A nanobody against a Campylobacter nucleotidyltransferase

The surface this nanobody covers is a largely helical face of a nucleotidyltransferase family protein from Campylobacter sputorum. Leucine, isoleucine and tyrosine side chains lie there among lysines and acidic residues, with loops at the margin. All structures and binding effects described here are inferred by computation, and none has been observed experimentally.

Target sequence: MLTKDDILKYLSEIKPLLQKDGIKEIGLFESYAIGEEETNSDVDLVVFTEKEFLDRLKGIDCILYFENLREKISKDLNKPVDLVKVFQKKN

Starting nanobody: EVQLVESGGGLVQTGDSLRLSCAASGSLSDYFTHAWFRQAPGKQRELVARVVAGGITSYADFAKVRFTISRDTAKQTVYLQMSSLRPEDTAVYYCAVSGVNPEYWGQGTQVTVSS

Modelled complex:
Amino acid sequence: MLTKDDILKYLSEIKPLLQKDGIKEIGLFESYAIGEEETNSDVDLVVFTEKEFLDRLKGIDCILYFENLREKISKDLNKPVDLVKVFQKKN
Amino acid sequence: EVQLVESGGGLVQTGDSLRLSCAASGSLSDYFTHAWFRQAPGKQRELVARVVAGGITSYADFAKVRFTISRDTAKQTVYLQMSSLRPEDTAVYYCAVSGVNPEYWGQGTQVTVSS
């Protein structure tokens, strides 16, 4: 059974690659984050990035990037993944 | 762009072991997934084994007991150790890597298992 520790180790290793693409952070929340997961629980992830993420990825649709990322993680973990995107403001 | 070169295939007998190697022209850590696939004549390409970031492995049912995937990041190489080979394992074996970007594939190495 996929555990919180398995997911966190996976995320820690992909995070530097996502940062090269312009994602600031990726994290786990809801059932897996609080240890209440069931066998059929979704893996709920949140990504933080700047609102101008699309500009740095010229030639790549921002929506397509995140859908490809969601699908890739879902295949890698063999679990349904829900990916919430938060675009952070520059202060 | 990464280039992948498989090696270690050949003609062997039922029950033999083989170790396949996949040498990458770049860093394996640039990808989320490293995998072996195979394609027998007249069949669709099928997953054999994969290892993802964090070290989680998964195997097709036919491979779970007999095959082991591993990585050597110092050599930028992915391995498939195959044991107890059977004629049904005869196929071209392909190495693949993937991330969010498109997948990259090697050209394959032939494994032939005689009865």

Residues are numbered sequentially along each chain, without an antibody numbering scheme. All changes are in the nanobody's binding loops, CDR1 to CDR3. Each design is made from and compared with the baseline, the best design up to that point.

The first design combines S98→G and V100→I in CDR3. S98 hydrogen-bonds to target K72, and V100 rests against target Y65, N68 and L69. The prediction is that this is probably a much worse binder. No reliable pose emerges. Glycine removes the hydroxyl and makes the loop more flexible, a plausible cause, though the paired changes leave this uncertain.

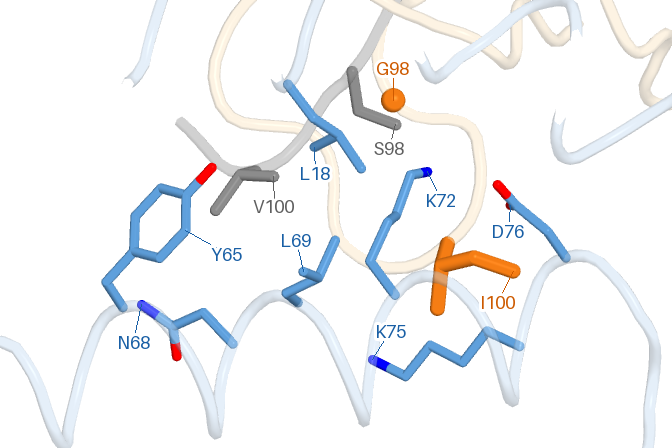
S98→G and V100→I laid onto the baseline pose near target Y65, N68, L69 and K72, with old side chains gray, new ones orange and target residues blue. In every panel, a dashed line is a polar contact in that particular model; the text goes by what most predictions agree on, which may be fewer bonds.

The next design carries R50→K in CDR2 and N101→T in CDR3. R50 donates a hydrogen bond to the backbone of target K75, while N101 has no steady partner. This design outperforms the baseline in predicted binding. Lysine keeps the positive charge and the backbone bond, and T101 just brushes target N68, so the contacts do little to explain the gain. Both changes enter the baseline.

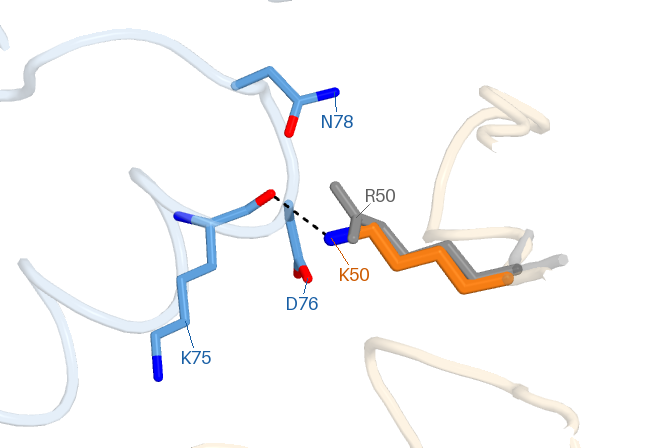
R50→K beside target K75, D76 and N78.

T33→I alters a CDR1 residue that hydrogen-bonds to target K72 and D76, and G99→S alters a CDR3 residue that grazes K72. According to the model, this nanobody should bind far less avidly than the baseline. Its position on the target becomes uncertain. Isoleucine is branched like threonine but lacks the hydroxyl, which probably deprives two charged groups of a partner.

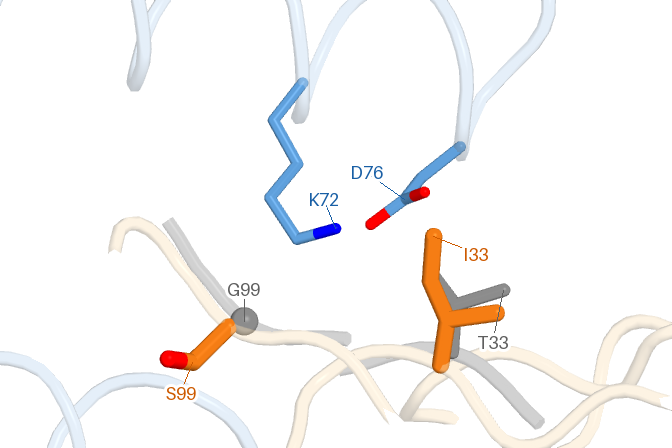
T33→I and G99→S with target K72 and D76.

T33→I then appears with V52→A. Besides the threonine's bonds, this involves a CDR2 valine lying against target Y10 and D76. The predicted hold on the target is much looser, with no dependable pose. The missing hydroxyl is again a suspect, although alanine would also cover less of Y10.

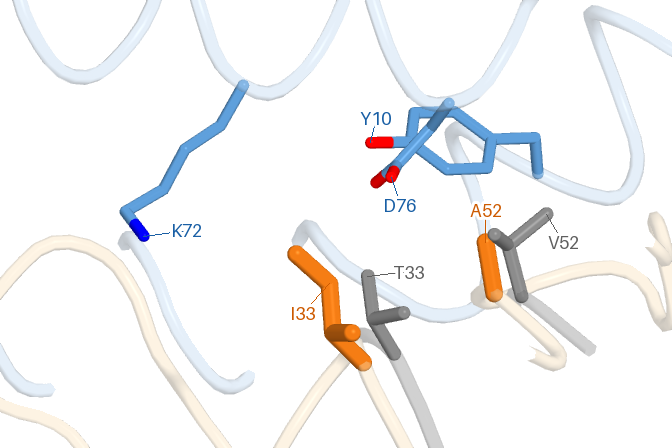
T33→I and V52→A with target Y10, K72 and D76.

H34→P changes a CDR1 residue without steady target contact, and A53→L a CDR2 residue seated against target Y10. With these changes, the nanobody is expected to bind far less tightly. The model cannot place it with confidence. Leucine may crowd the tyrosine ring, or proline may distort the backbone next to T33.

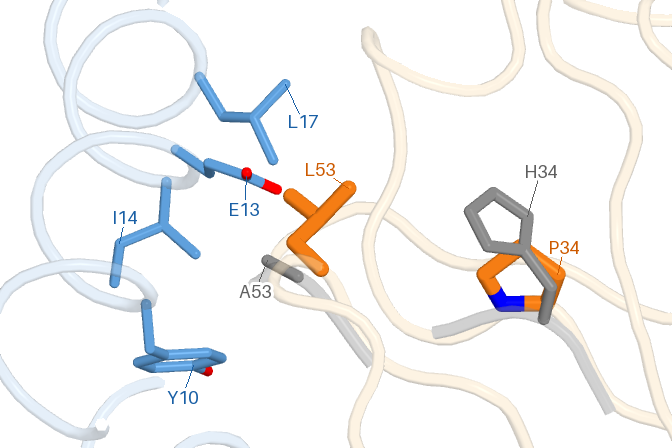
H34→P and A53→L near target Y10, E13, I14 and L17.

Y31→Q in CDR1 and T101→I replace residues that only skim target L17 and N68, respectively. The computed verdict is a probably much poorer binder, without a settled pose. Such light contacts do not account for the loss. The tyrosine may help to shape its own loop.

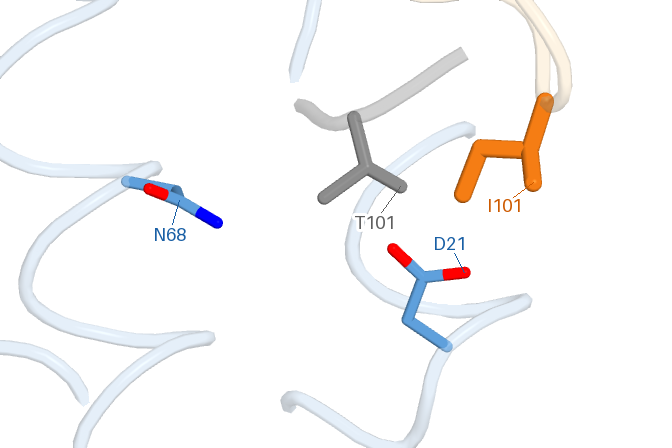
T101→I laid onto the baseline pose near target D21 and N68.

K50→Y and G54→Y put two rings into CDR2, where K50 bonds to the backbone of target K75 and the backbone of G54 bonds to target E13. This design is predicted to fall far short of the baseline, and no convincing complex forms. Tyrosine lacks the lysine's charged, flexible donor, and there may be little room for a side chain where glycine approaches the helix.

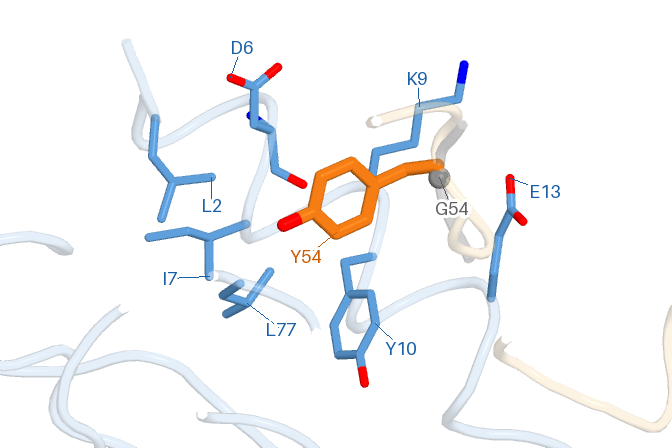
G54→Y laid onto the baseline pose near target D6, K9, Y10 and E13.

D30→N and F32→G both lie in CDR1. D30 forms a salt bridge with target K20, and F32 nestles among target I14, L17, L18, L69 and K72. Modelled binding is far less avid, and the pose is unresolved. Asparagine gives up the charge, but the likelier cost is the lost ring, which spans a hydrophobic patch between two helices.

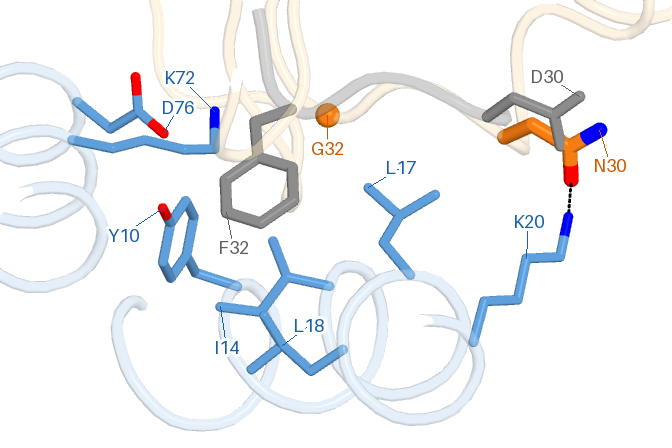
D30→N and F32→G with target I14, L17, L18, K20 and K72.

T33→Y with K50→Y replaces the residues that hydrogen-bond to target K72 and D76 and to the K75 backbone. The computed effect is a much weaker hold, with no trustworthy placement. Tyrosine has a hydroxyl, but carries it so far from the main chain that it is unlikely to reproduce the threonine's bonds. The loss of K50 may contribute as well.

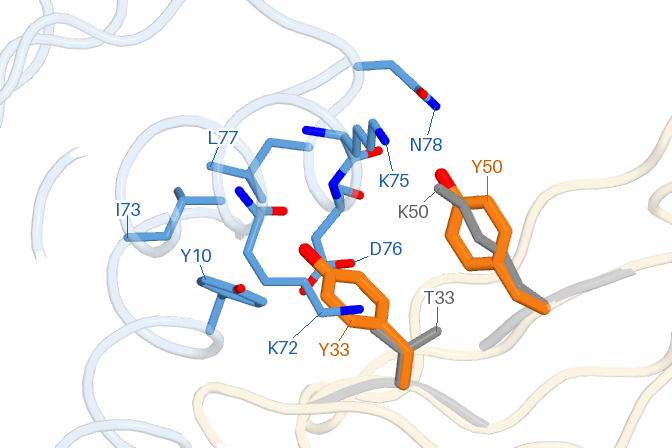
T33→Y and K50→Y laid onto the baseline pose near target K72, K75, D76 and N78.

Y31→K and G54→E introduce charges at a light contact with target L17 and at the backbone bond to target E13. Binding is expected to be far less tight. The nanobody finds no assured position. Glutamate would bring both bulk and like charge close to E13, while lysine removes any support the ring gives CDR1.

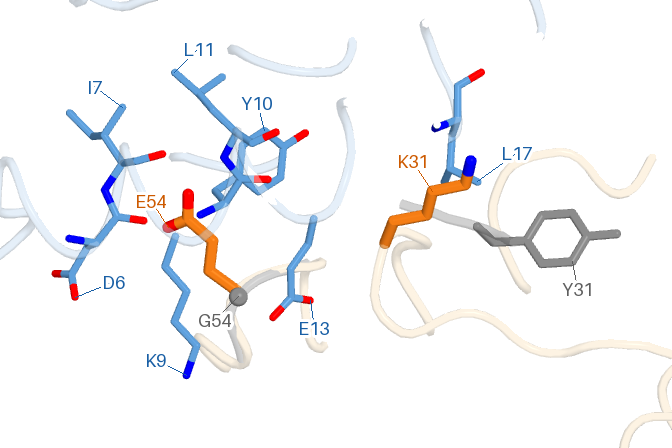
Y31→K and G54→E laid onto the baseline pose near target Y10, E13 and L17.

A53→W and V100→F enlarge the side chains facing target Y10 and the target patch of Y65, N68 and L69. The result, by prediction, is probably a far worse binder, and its pose is indeterminate. Both sites accept nonpolar groups, but a rigid ring at either may hold the surfaces apart.

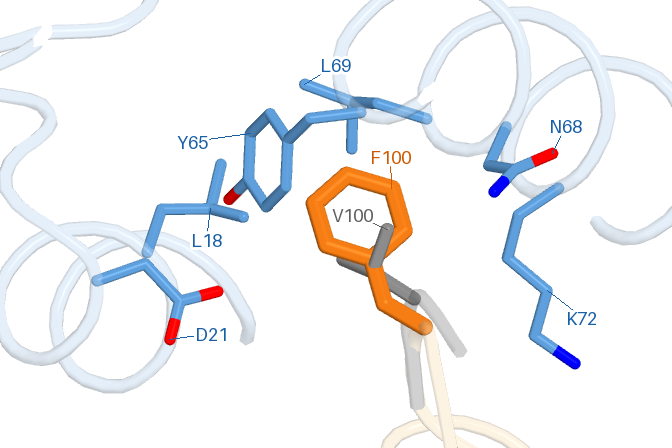
V100→F laid onto the baseline pose near target Y65, N68, L69 and K72.

G54→I and G99→R replace the glycines next to target E13 and K72. This nanobody greatly underperforms the baseline in computed binding, with no clear docking arrangement. Either loop may need glycine's small size or backbone freedom, and arginine would also put positive charge near K72.

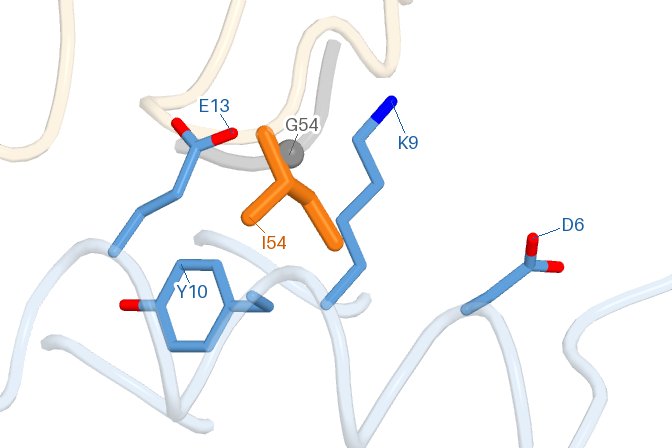
G54→I laid onto the baseline pose near target K9, Y10 and E13.

Y31→H and F32→I alter the marginal contact with target L17 and the ring lodged in the hydrophobic patch beside it. The model suggests that this design should bind much less avidly, and offers no firm pose. Isoleucine is nonpolar but shorter than phenylalanine, so it may fail to bridge the helices. The histidine's share is unknown.

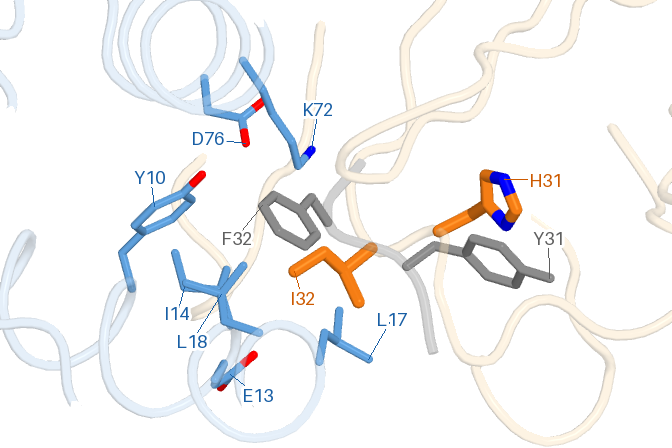
Y31→H and F32→I with target I14, L17, L18 and K72.

V52→H and A53→Y change the two residues that lie against target Y10, the valine also touching target D76. The predicted grip is far looser, and the complex is poorly defined. As with leucine and tryptophan at nanobody position 53, excess bulk against Y10 is a reasonable explanation.

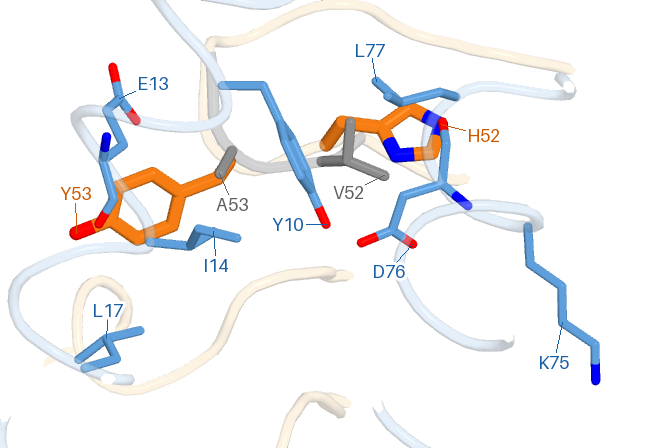
V52→H and A53→Y laid onto the baseline pose near target Y10, E13 and D76.

I56→Y in CDR2 accompanies T101→L. I56 makes only glancing contact with target L2, D6 and L77, as T101 does with target N68. With this pair, the nanobody is expected to bind more tightly. Y56 settles against L2 and D6, while L101 still only brushes N68. Nanobody K50 also gains contact with target D76 and hydrogen bonds to its backbone and to target N78. The ring probably fills space at the edge of the interface, though leucine may contribute. Both changes are carried forward.

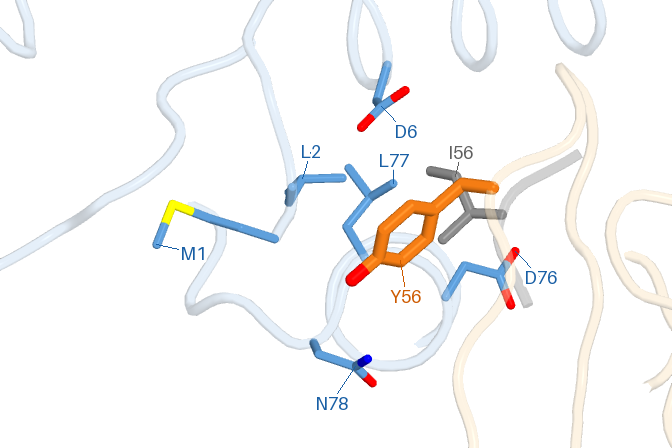
I56→Y beside target L2, D6, L77 and N78.

Y56→W is combined with V100→I, changing the ring against target L2 and D6 and the valine against target Y65, N68 and L69. The calculation points to a probably better binder. W56 keeps the tyrosine's partners and extends to target L77 and N78, and I100 keeps those of valine, although nanobody F32 loses contact with target L18. The broader ring is the likelier source of the gain, and both changes join the baseline. Since isoleucine is accommodated here, suspicion in the first design falls mainly on S98→G.

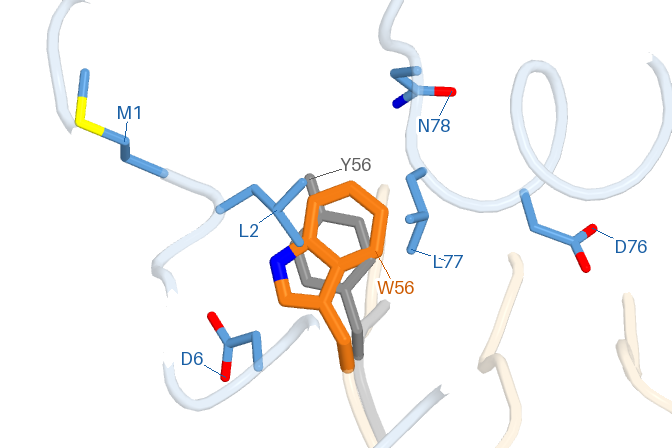
Y56→W beside target L2, D6, L77 and N78.

D30→R and G54→H act on contacts that are faint in this baseline, D30 with target L17 and K20, and G54 with target K9, Y10 and E13. The design is predicted to trail the baseline by a wide margin, and cannot be placed reliably. Arginine may be repelled by K20, and histidine may crowd the helix.

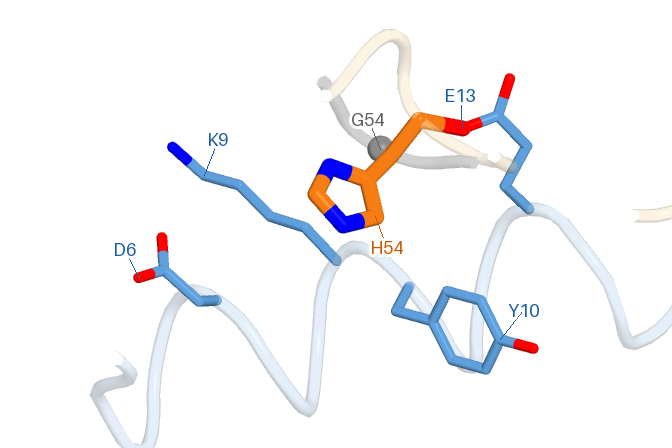
G54→H near target D6, K9, Y10 and E13.

The best design overall is the one that introduces W56 and I100. It differs from the start by R50→K, I56→W, V100→I and N101→L, and its predicted binding is far better, with a confidently modelled interface.

Final nanobody: EVQLVESGGGLVQTGDSLRLSCAASGSLSDYFTHAWFRQAPGKQRELVAKVVAGGWTSYADFAKVRFTISRDTAKQTVYLQMSSLRPEDTAVYYCAVSGILPEYWGQGTQVTVSS

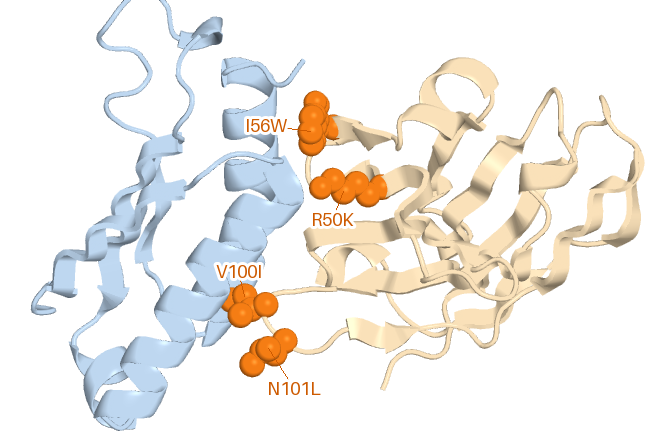
The final complex, with the target pale blue, the nanobody pale orange and the side chains that differ from the start as orange spheres.

On this target, the predictions favor a conserved center and added surface at the edge. The nanobody's F32 supplies a ring for target I14, L17, L69 and K72. Short hydroxyl-bearing residues, T33 and S98, bond to target K72, with T33 also reaching D76. Compact V52 and A53 fit against target Y10, and valine or isoleucine at position 100 suits target Y65, N68 and L69. At the margin, nanobody K50 bonds to the target's K75 and D76 backbone and to N78, which nanobody S58 also engages. A large aromatic residue at position 56 covers target L2, D6, L77 and N78.

The predictions weigh against replacing nanobody Y31, F32 or T33, removing the S98 hydroxyl, enlarging A53, adding side chains to G54 or G99, and placing rings at positions 50 or 100. Because every design pairs two changes, these cautions are firmest where different substitutions give the same result, as at G54, A53 and T33.